# Fitting a nanobody to muconolactone Delta-isomerase

An arginine projects from a helix of muconolactone Delta-isomerase from Actinomycetes, and all three binding loops (CDRs) of our starting nanobody meet it. Every structure and binding effect here is a computational prediction, with no experimental measurement behind it.

Target: MTSHFIVQIELAAPDDLSAETLVSLRAQETVRARELAEAGALIRLWRIPTRWANIGLWAADDEAALRSTLDSLPLRSLMTITISPVVRHPSDPDGDCNQRTDQR

Starting nanobody: EVQLVESGGGLVQPGGSLRLSCAASGGTSDDDQMGWFRQAPGKEREFVAAIYPRSGISAYADSVKGRFTISADNSKNTAYLQMNSLKPEDTAVYYCAKVGEDFSADWGQGTLVTVSS

That arginine is target Arg26. Numbering runs sequentially along each chain, without an antibody scheme. Substitutions are always in the binder, and each variant is built on and compared with the running best.

## Glu101Arg + Ser104Glu

If I introduce Glu101Arg + Ser104Glu, does predicted binding go down?

Result: No, it goes up.

In CDR3, Arg101 keeps a backbone hydrogen bond to target Trp52 and adds packing against it. Glu104 forms a salt bridge with target Arg47, which serine only grazed. Either could explain the gain, and both carry forward.

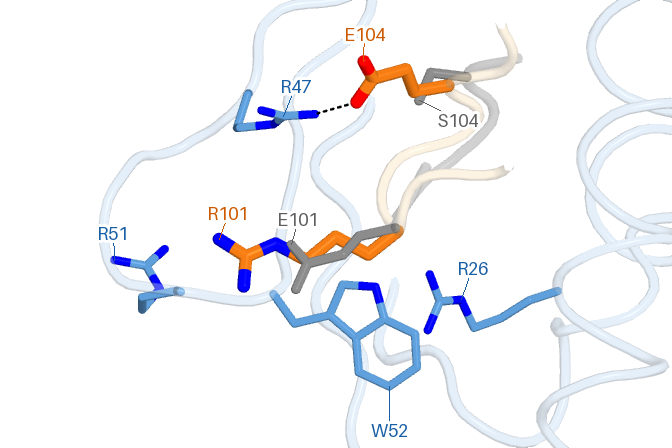
Glu101Arg + Ser104Glu near target Arg47 and Trp52, with old side chains gray, new ones orange and target residues blue. In every panel, a dashed line is a polar contact in that particular model; the description keeps to bonds found in a majority of the models.

## Ser58His + Gly100Tyr

What is the predicted effect of Ser58His + Gly100Tyr on binding?

Result: Strongly negative.

His58 stays peripheral in CDR2. Tyr100 keeps the backbone bond to target Arg26 and adds packing on target Arg47. The contacts don't explain the loss, though CDR3 may need glycine's flexibility. Neither is kept.

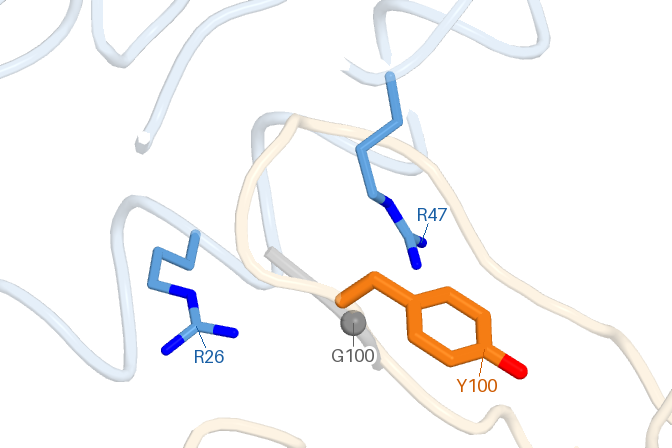
Gly100Tyr beside target Arg26 and Arg47.

## Asp31Glu + Arg101Asp

Does the Asp31Glu + Arg101Asp variant hold the target more tightly?

Result: Seemingly not; its modelled grip loosens.

Binder positions 31, in CDR1, and 99 both lose backbone bonds to target Arg26. The shorter Asp101 still bonds to target Trp52 but no longer lies against it. Any of these losses could matter, and the running best stands.

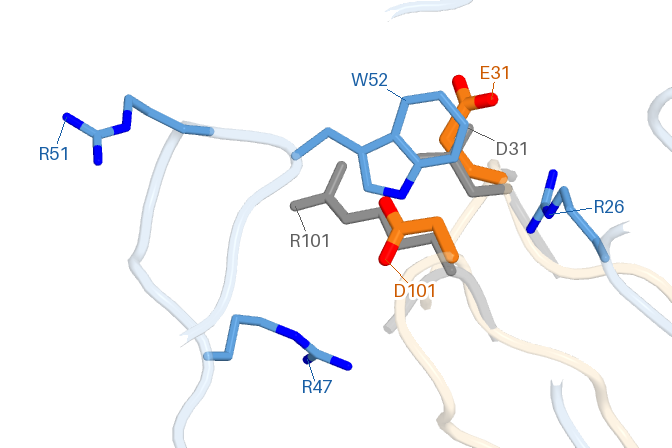
Asp31Glu + Arg101Asp near target Arg26 and Trp52.

## Ala59Val + Ala105Ser

Would Ala59Val + Ala105Ser bind less well than the running best?

Result: Yes, it is predicted to bind less well.

Val59 adds contact with target Glu20, but binder Phe47 loses target Ser24 and Gln28, perhaps because the branched valine crowds the helix. Ser105 rests on target Thr30 as alanine did. Both alanines stay.

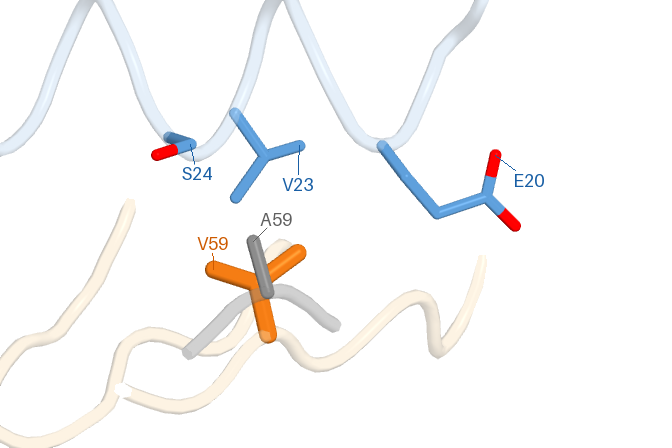
Ala59Val against target Glu20, Val23 and Ser24.

## Ser58Ala + Val99Ile + Asp102Leu

Is computed binding preserved, improved or reduced following Ser58Ala + Val99Ile + Asp102Leu?

Result: Improved.

Position 102 trades a salt bridge with target Arg47 for packing against target Ile9, Leu11, Ala53 and Asn54, a largely nonpolar patch that plausibly suits leucine. Ile99 adds target Ala27 to valine's contacts, while Ala58 remains marginal. All three join the running best.

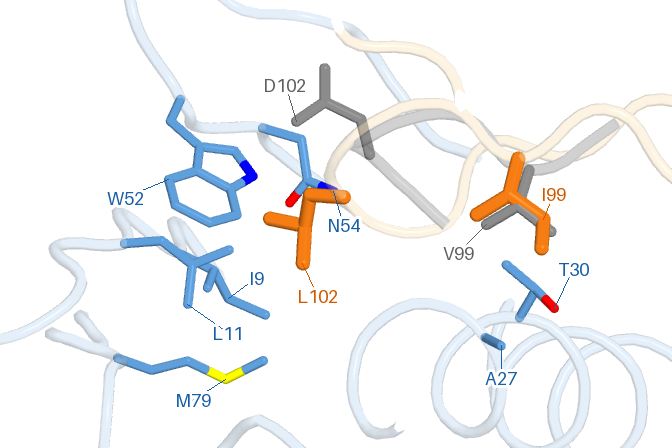
Val99Ile + Asp102Leu among target Ile9, Leu11, Ala27 and Asn54.

## Asp31Glu + Phe103Asn

Does Asp31Glu + Phe103Asn give the target a stronger partner?

Result: No, a far weaker one is predicted.

Binder Phe103 fills a pocket lined by target Ile9, Glu29, Ala33, Leu45, Asn54, Trp58 and Leu73. Asparagine keeps only Glu29 of these and hydrogen-bonds to target Arg26, probably poor compensation for an emptied pocket. Glu31 retains its backbone bond this time. Both are discarded.

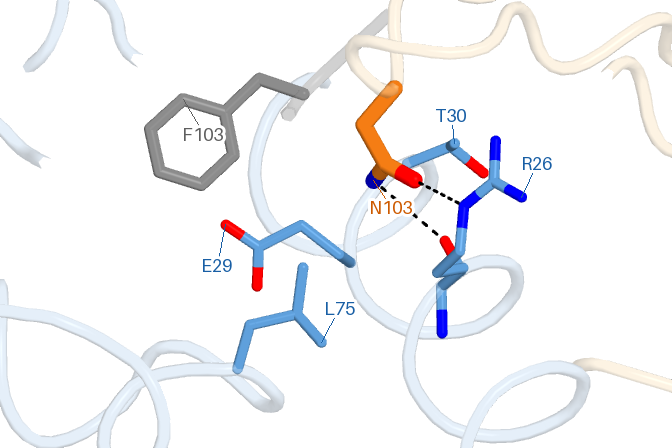
Phe103Asn near target Arg26 and Glu29, with the old binder laid onto the new pose.

## Tyr52Trp + Ala105Gln

If I introduce Tyr52Trp + Ala105Gln, does predicted binding drop?

Result: No, it holds steady.

Either aromatic ring at binder position 52 merely brushes target Val23. Gln105 keeps its packing on target Thr30 and adds a hydrogen bond to that residue's backbone, with no net gain for the pair. The running best is unchanged.

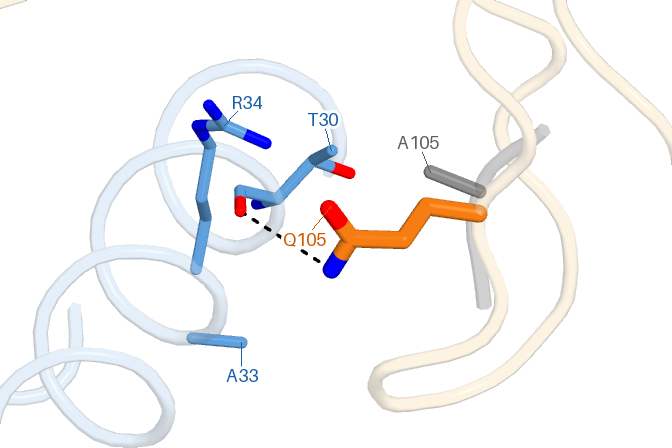
Ala105Gln beside target Thr30, Ala33 and Arg34.

## Tyr52Leu + Glu104Ser

What is the computed effect of Tyr52Leu + Glu104Ser on binding?

Result: Neutral.

Leu52 grazes target Val23 much as tyrosine did. Ser104 gives up the salt bridge to target Arg47, and binder Leu102 loses target Ile9. The bridge may be dispensable, unless Leu52 offsets its loss. Neither substitution is retained.

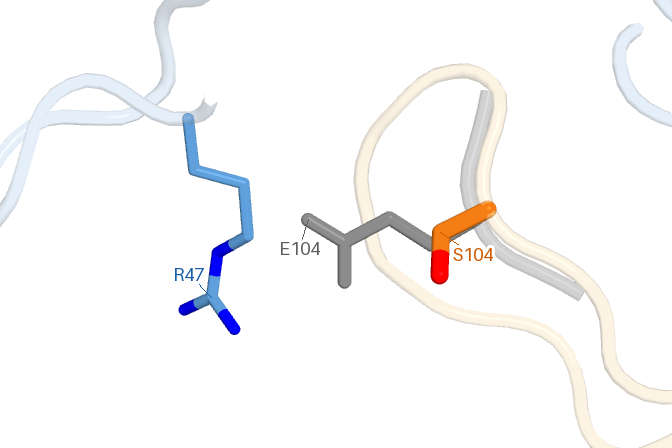
Glu104Ser beside target Arg47.

## Asp31Ser + Gln33Leu

Does the Asp31Ser + Gln33Leu variant hold on more tightly?

Result: Seemingly not; its predicted grip stays similar.

These CDR1 positions lose hydrogen bonds to target Arg26 and Val23, although Leu33 still touches both. Binder Asp30 gains a salt bridge to target Arg47, and CDR3's packing shifts. Gains and losses may cancel, and the variant is set aside.

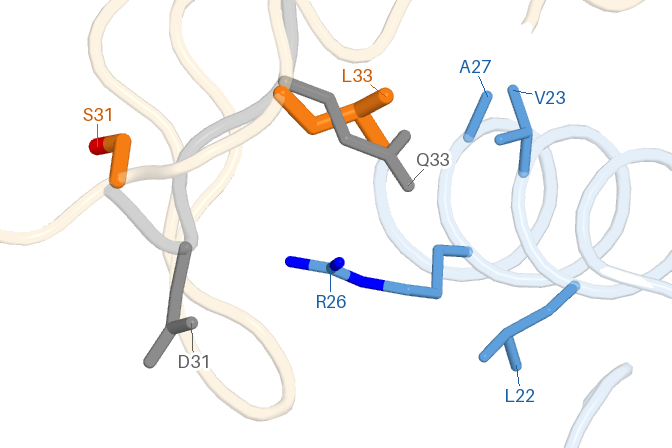
Asp31Ser + Gln33Leu near target Val23 and Arg26.

## Tyr52Leu + Phe103Met

Would Tyr52Leu + Phe103Met bind less well than the running best?

Result: No, it is expected to bind better.

Met103 loses target Ile9 and Asn54 but keeps the rest of the pocket, where a flexible hydrophobic chain may sit comfortably. Leu52 now settles onto target Val23, while binder framework residues Arg45 and Phe47 pick up target Val31 and Ser24, respectively. The credit cannot be divided, and both carry forward.

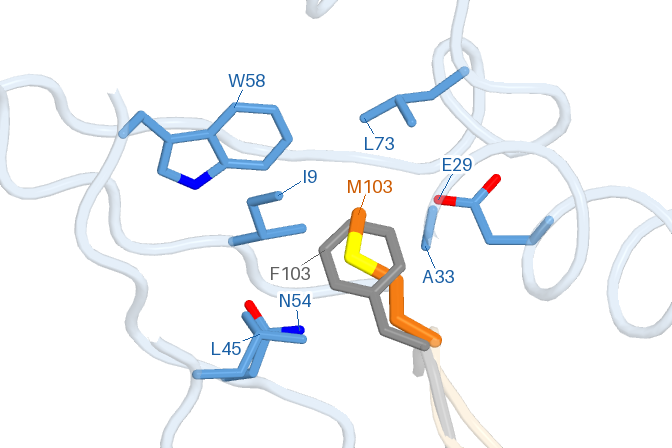
Phe103Met among target Ala33, Leu45, Trp58 and Leu73.

## Ala59Ile + Leu102Phe

Is modelled binding preserved, improved or reduced after Ala59Ile + Leu102Phe?

Result: Reduced.

Phe102 keeps leucine's contacts and also reaches target Leu75 and Met79. However, Ile59 loses target Glu20, and binder Phe47 again loses target Ser24 and Gln28. The echo of Ala59Val suggests crowding at position 59, though phenylalanine could contribute. Neither is kept.

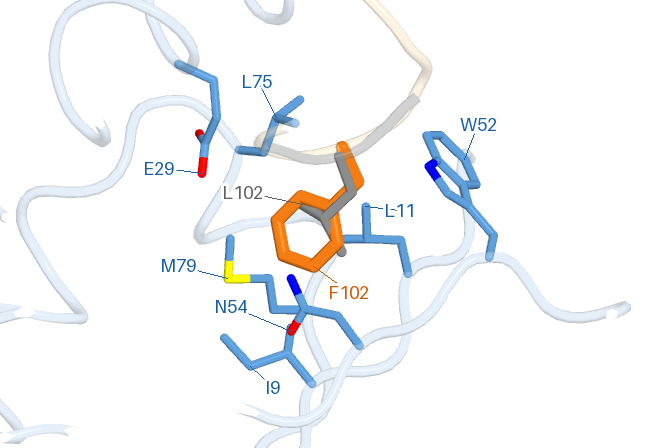
Leu102Phe among target Ile9, Leu11, Leu75 and Met79.

## Asp31Tyr + Met103Ser

Does Asp31Tyr + Met103Ser make a stronger partner for the target?

Result: No, the prediction is a much weaker one.

Tyr31 preserves the backbone bond to target Arg26. Ser103 bonds to that arginine's backbone but abandons the pocket's hydrophobic walls, and binder Leu102 slips off target Ile9 and Leu11. As with asparagine, a small polar residue seems ill suited here. The running best stands.

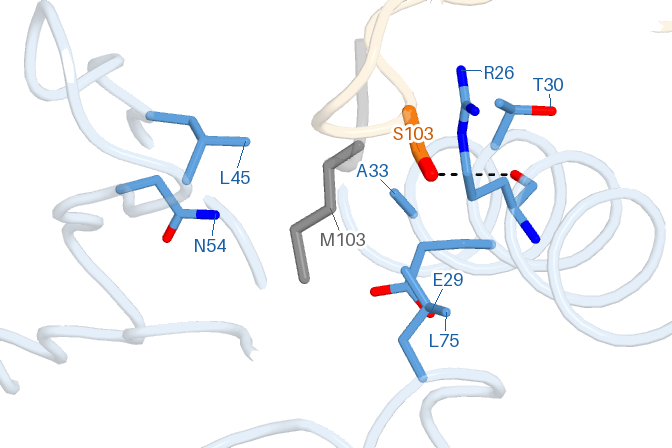
Met103Ser near target Arg26, Glu29, Ala33 and Leu45.

## Ala58Leu + Ala59Tyr

If I introduce Ala58Leu + Ala59Tyr, does predicted binding fall?

Result: Yes, sharply.

Binder Ala58 hardly meets the target, whereas Ala59 nestles against target Glu20, Val23 and Ser24. Tyrosine may be too large there, but the new pose is too uncertain to read contacts from. Both alanines remain.

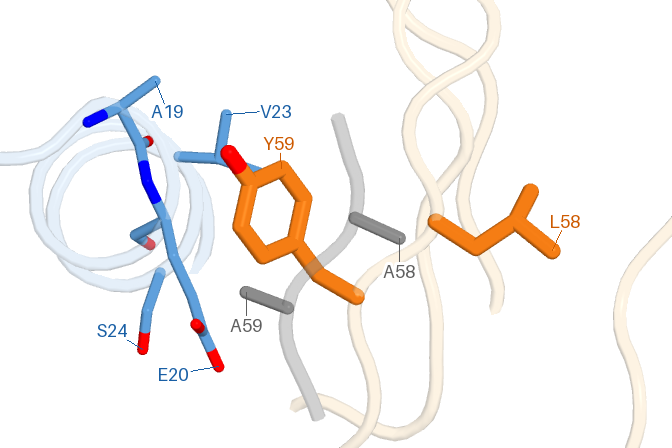
Ala58Leu + Ala59Tyr with target Glu20, Val23 and Ser24.

## Arg101Asp + Glu104Trp

What is the expected effect of Arg101Asp + Glu104Trp on binding?

Result: Negative.

Trp104 forfeits the salt bridge to target Arg47 and finds little to touch. Asp101 takes over that bridge and keeps its contacts with target Trp52, while binder Arg45 loses target Val31. The contacts offer no clear cause, and the pair is dropped.

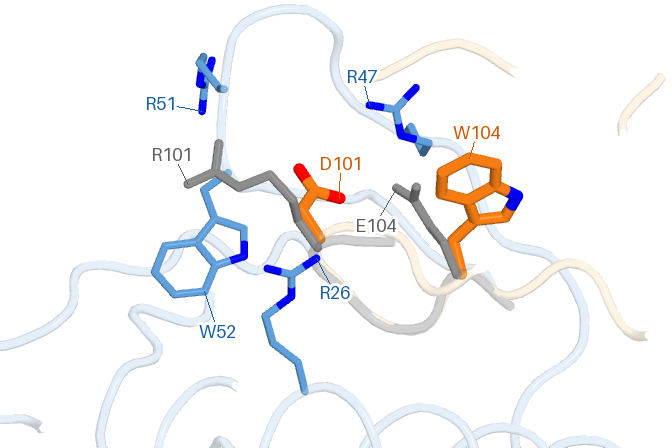
Arg101Asp + Glu104Trp near target Arg47 and Trp52.

## Arg101Lys + Ala105Pro

Does the Arg101Lys + Ala105Pro variant grip the target more tightly?

Result: Seemingly not; its computed hold loosens greatly.

Both positions keep their contacts, yet binder Leu102 leaves target Ile9 and Leu11 for target Arg47. Proline restricts the backbone and may reshape CDR3. Neither substitution carries forward.

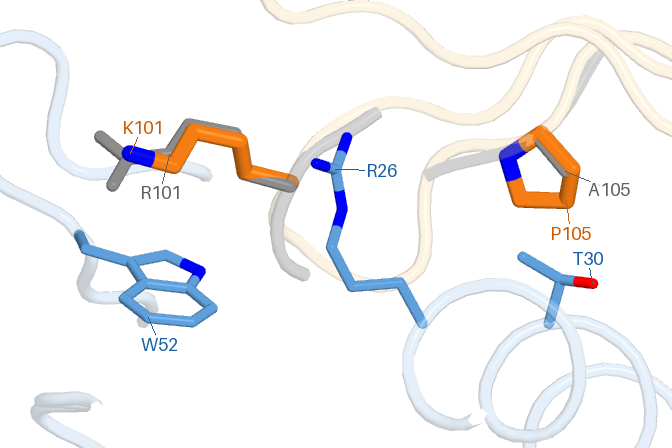
Arg101Lys + Ala105Pro near target Thr30 and Trp52.

## Asp31Met + Ala59Ser + Ile99Pro

Would Asp31Met + Ala59Ser + Ile99Pro bind less well than the running best?

Result: Yes, far less well by prediction.

All three original residues meet the target helix, with Ile99 lying across target Arg26, Ala27 and Thr30. Proline might distort CDR3, but no reliable pose emerges to show it. The variant is discarded.

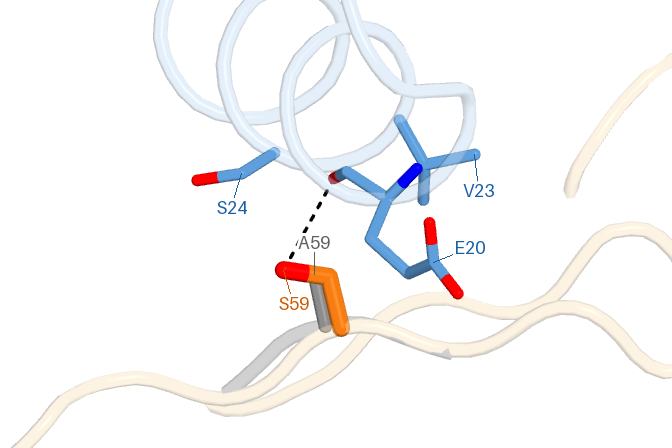
Ala59Ser with target Glu20, Val23 and Ser24.

## Asp32Ser + Glu104Pro

Is predicted binding preserved, improved or reduced following Asp32Ser + Glu104Pro?

Result: Greatly reduced.

Ser32 loses a faint touch on target Arg26, and Pro104 loses the bridge to target Arg47. Binder Leu102 again leaves target Ile9 and Leu11. Since the Glu104Ser variant tolerates losing that bridge, loop distortion seems the likelier cause. Neither is kept.

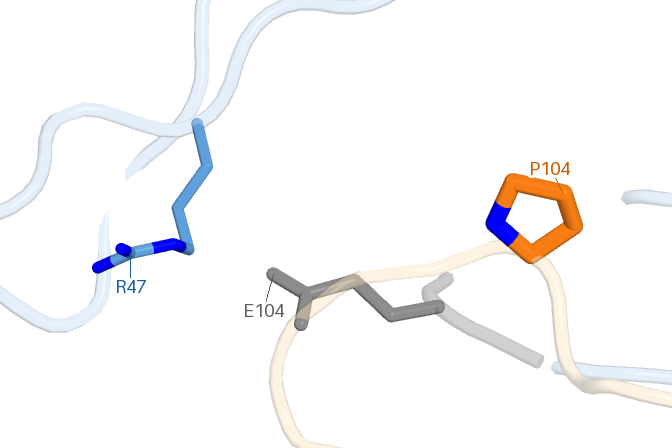
Glu104Pro beside target Arg47.

## What this target wants from a binder

The overall best carries Tyr52Leu + Ser58Ala + Val99Ile + Glu101Arg + Asp102Leu + Phe103Met + Ser104Glu. It is predicted to bind far better than the start, with a confidently modelled interface.

Final nanobody: EVQLVESGGGLVQPGGSLRLSCAASGGTSDDDQMGWFRQAPGKEREFVAAILPRSGIAAYADSVKGRFTISADNSKNTAYLQMNSLKPEDTAVYYCAKIGRLMEADWGQGTLVTVSS

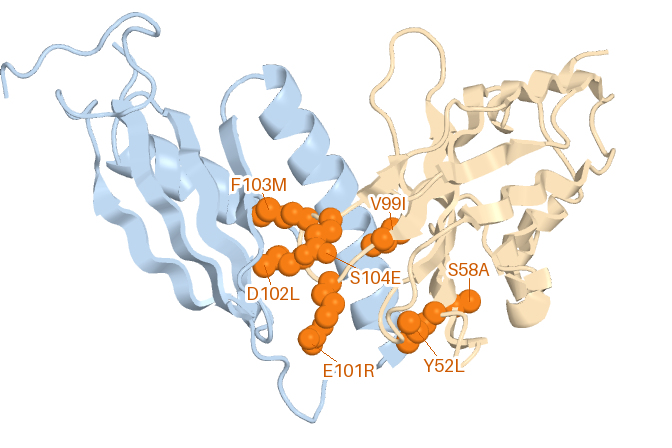
The final complex, with the target pale blue, the binder pale orange and substituted side chains as orange spheres.

Because substitutions come in groups, preferences at single positions are inferences. The predictions favor a CDR3 with hydrophobic anchors: isoleucine at 99 against the helix, leucine at 102 on target Ile9 and Leu11, and methionine at 103 beside target Leu45, Trp58 and Leu73.

Around these, binder Asp31 and Gly100 make backbone bonds to target Arg26, the long Arg101 lies on target Trp52, and Glu104 offers target Arg47 a possibly optional salt bridge. A small alanine at binder position 59 appears to let framework Phe47 stay against the helix.

The predictions disfavor variants with small polar residues at 103, bulk at 59 or 100, aspartate at 101, or proline at 99, 104 or 105. They favor keeping the hydrophobic anchors seated over simply adding contacts.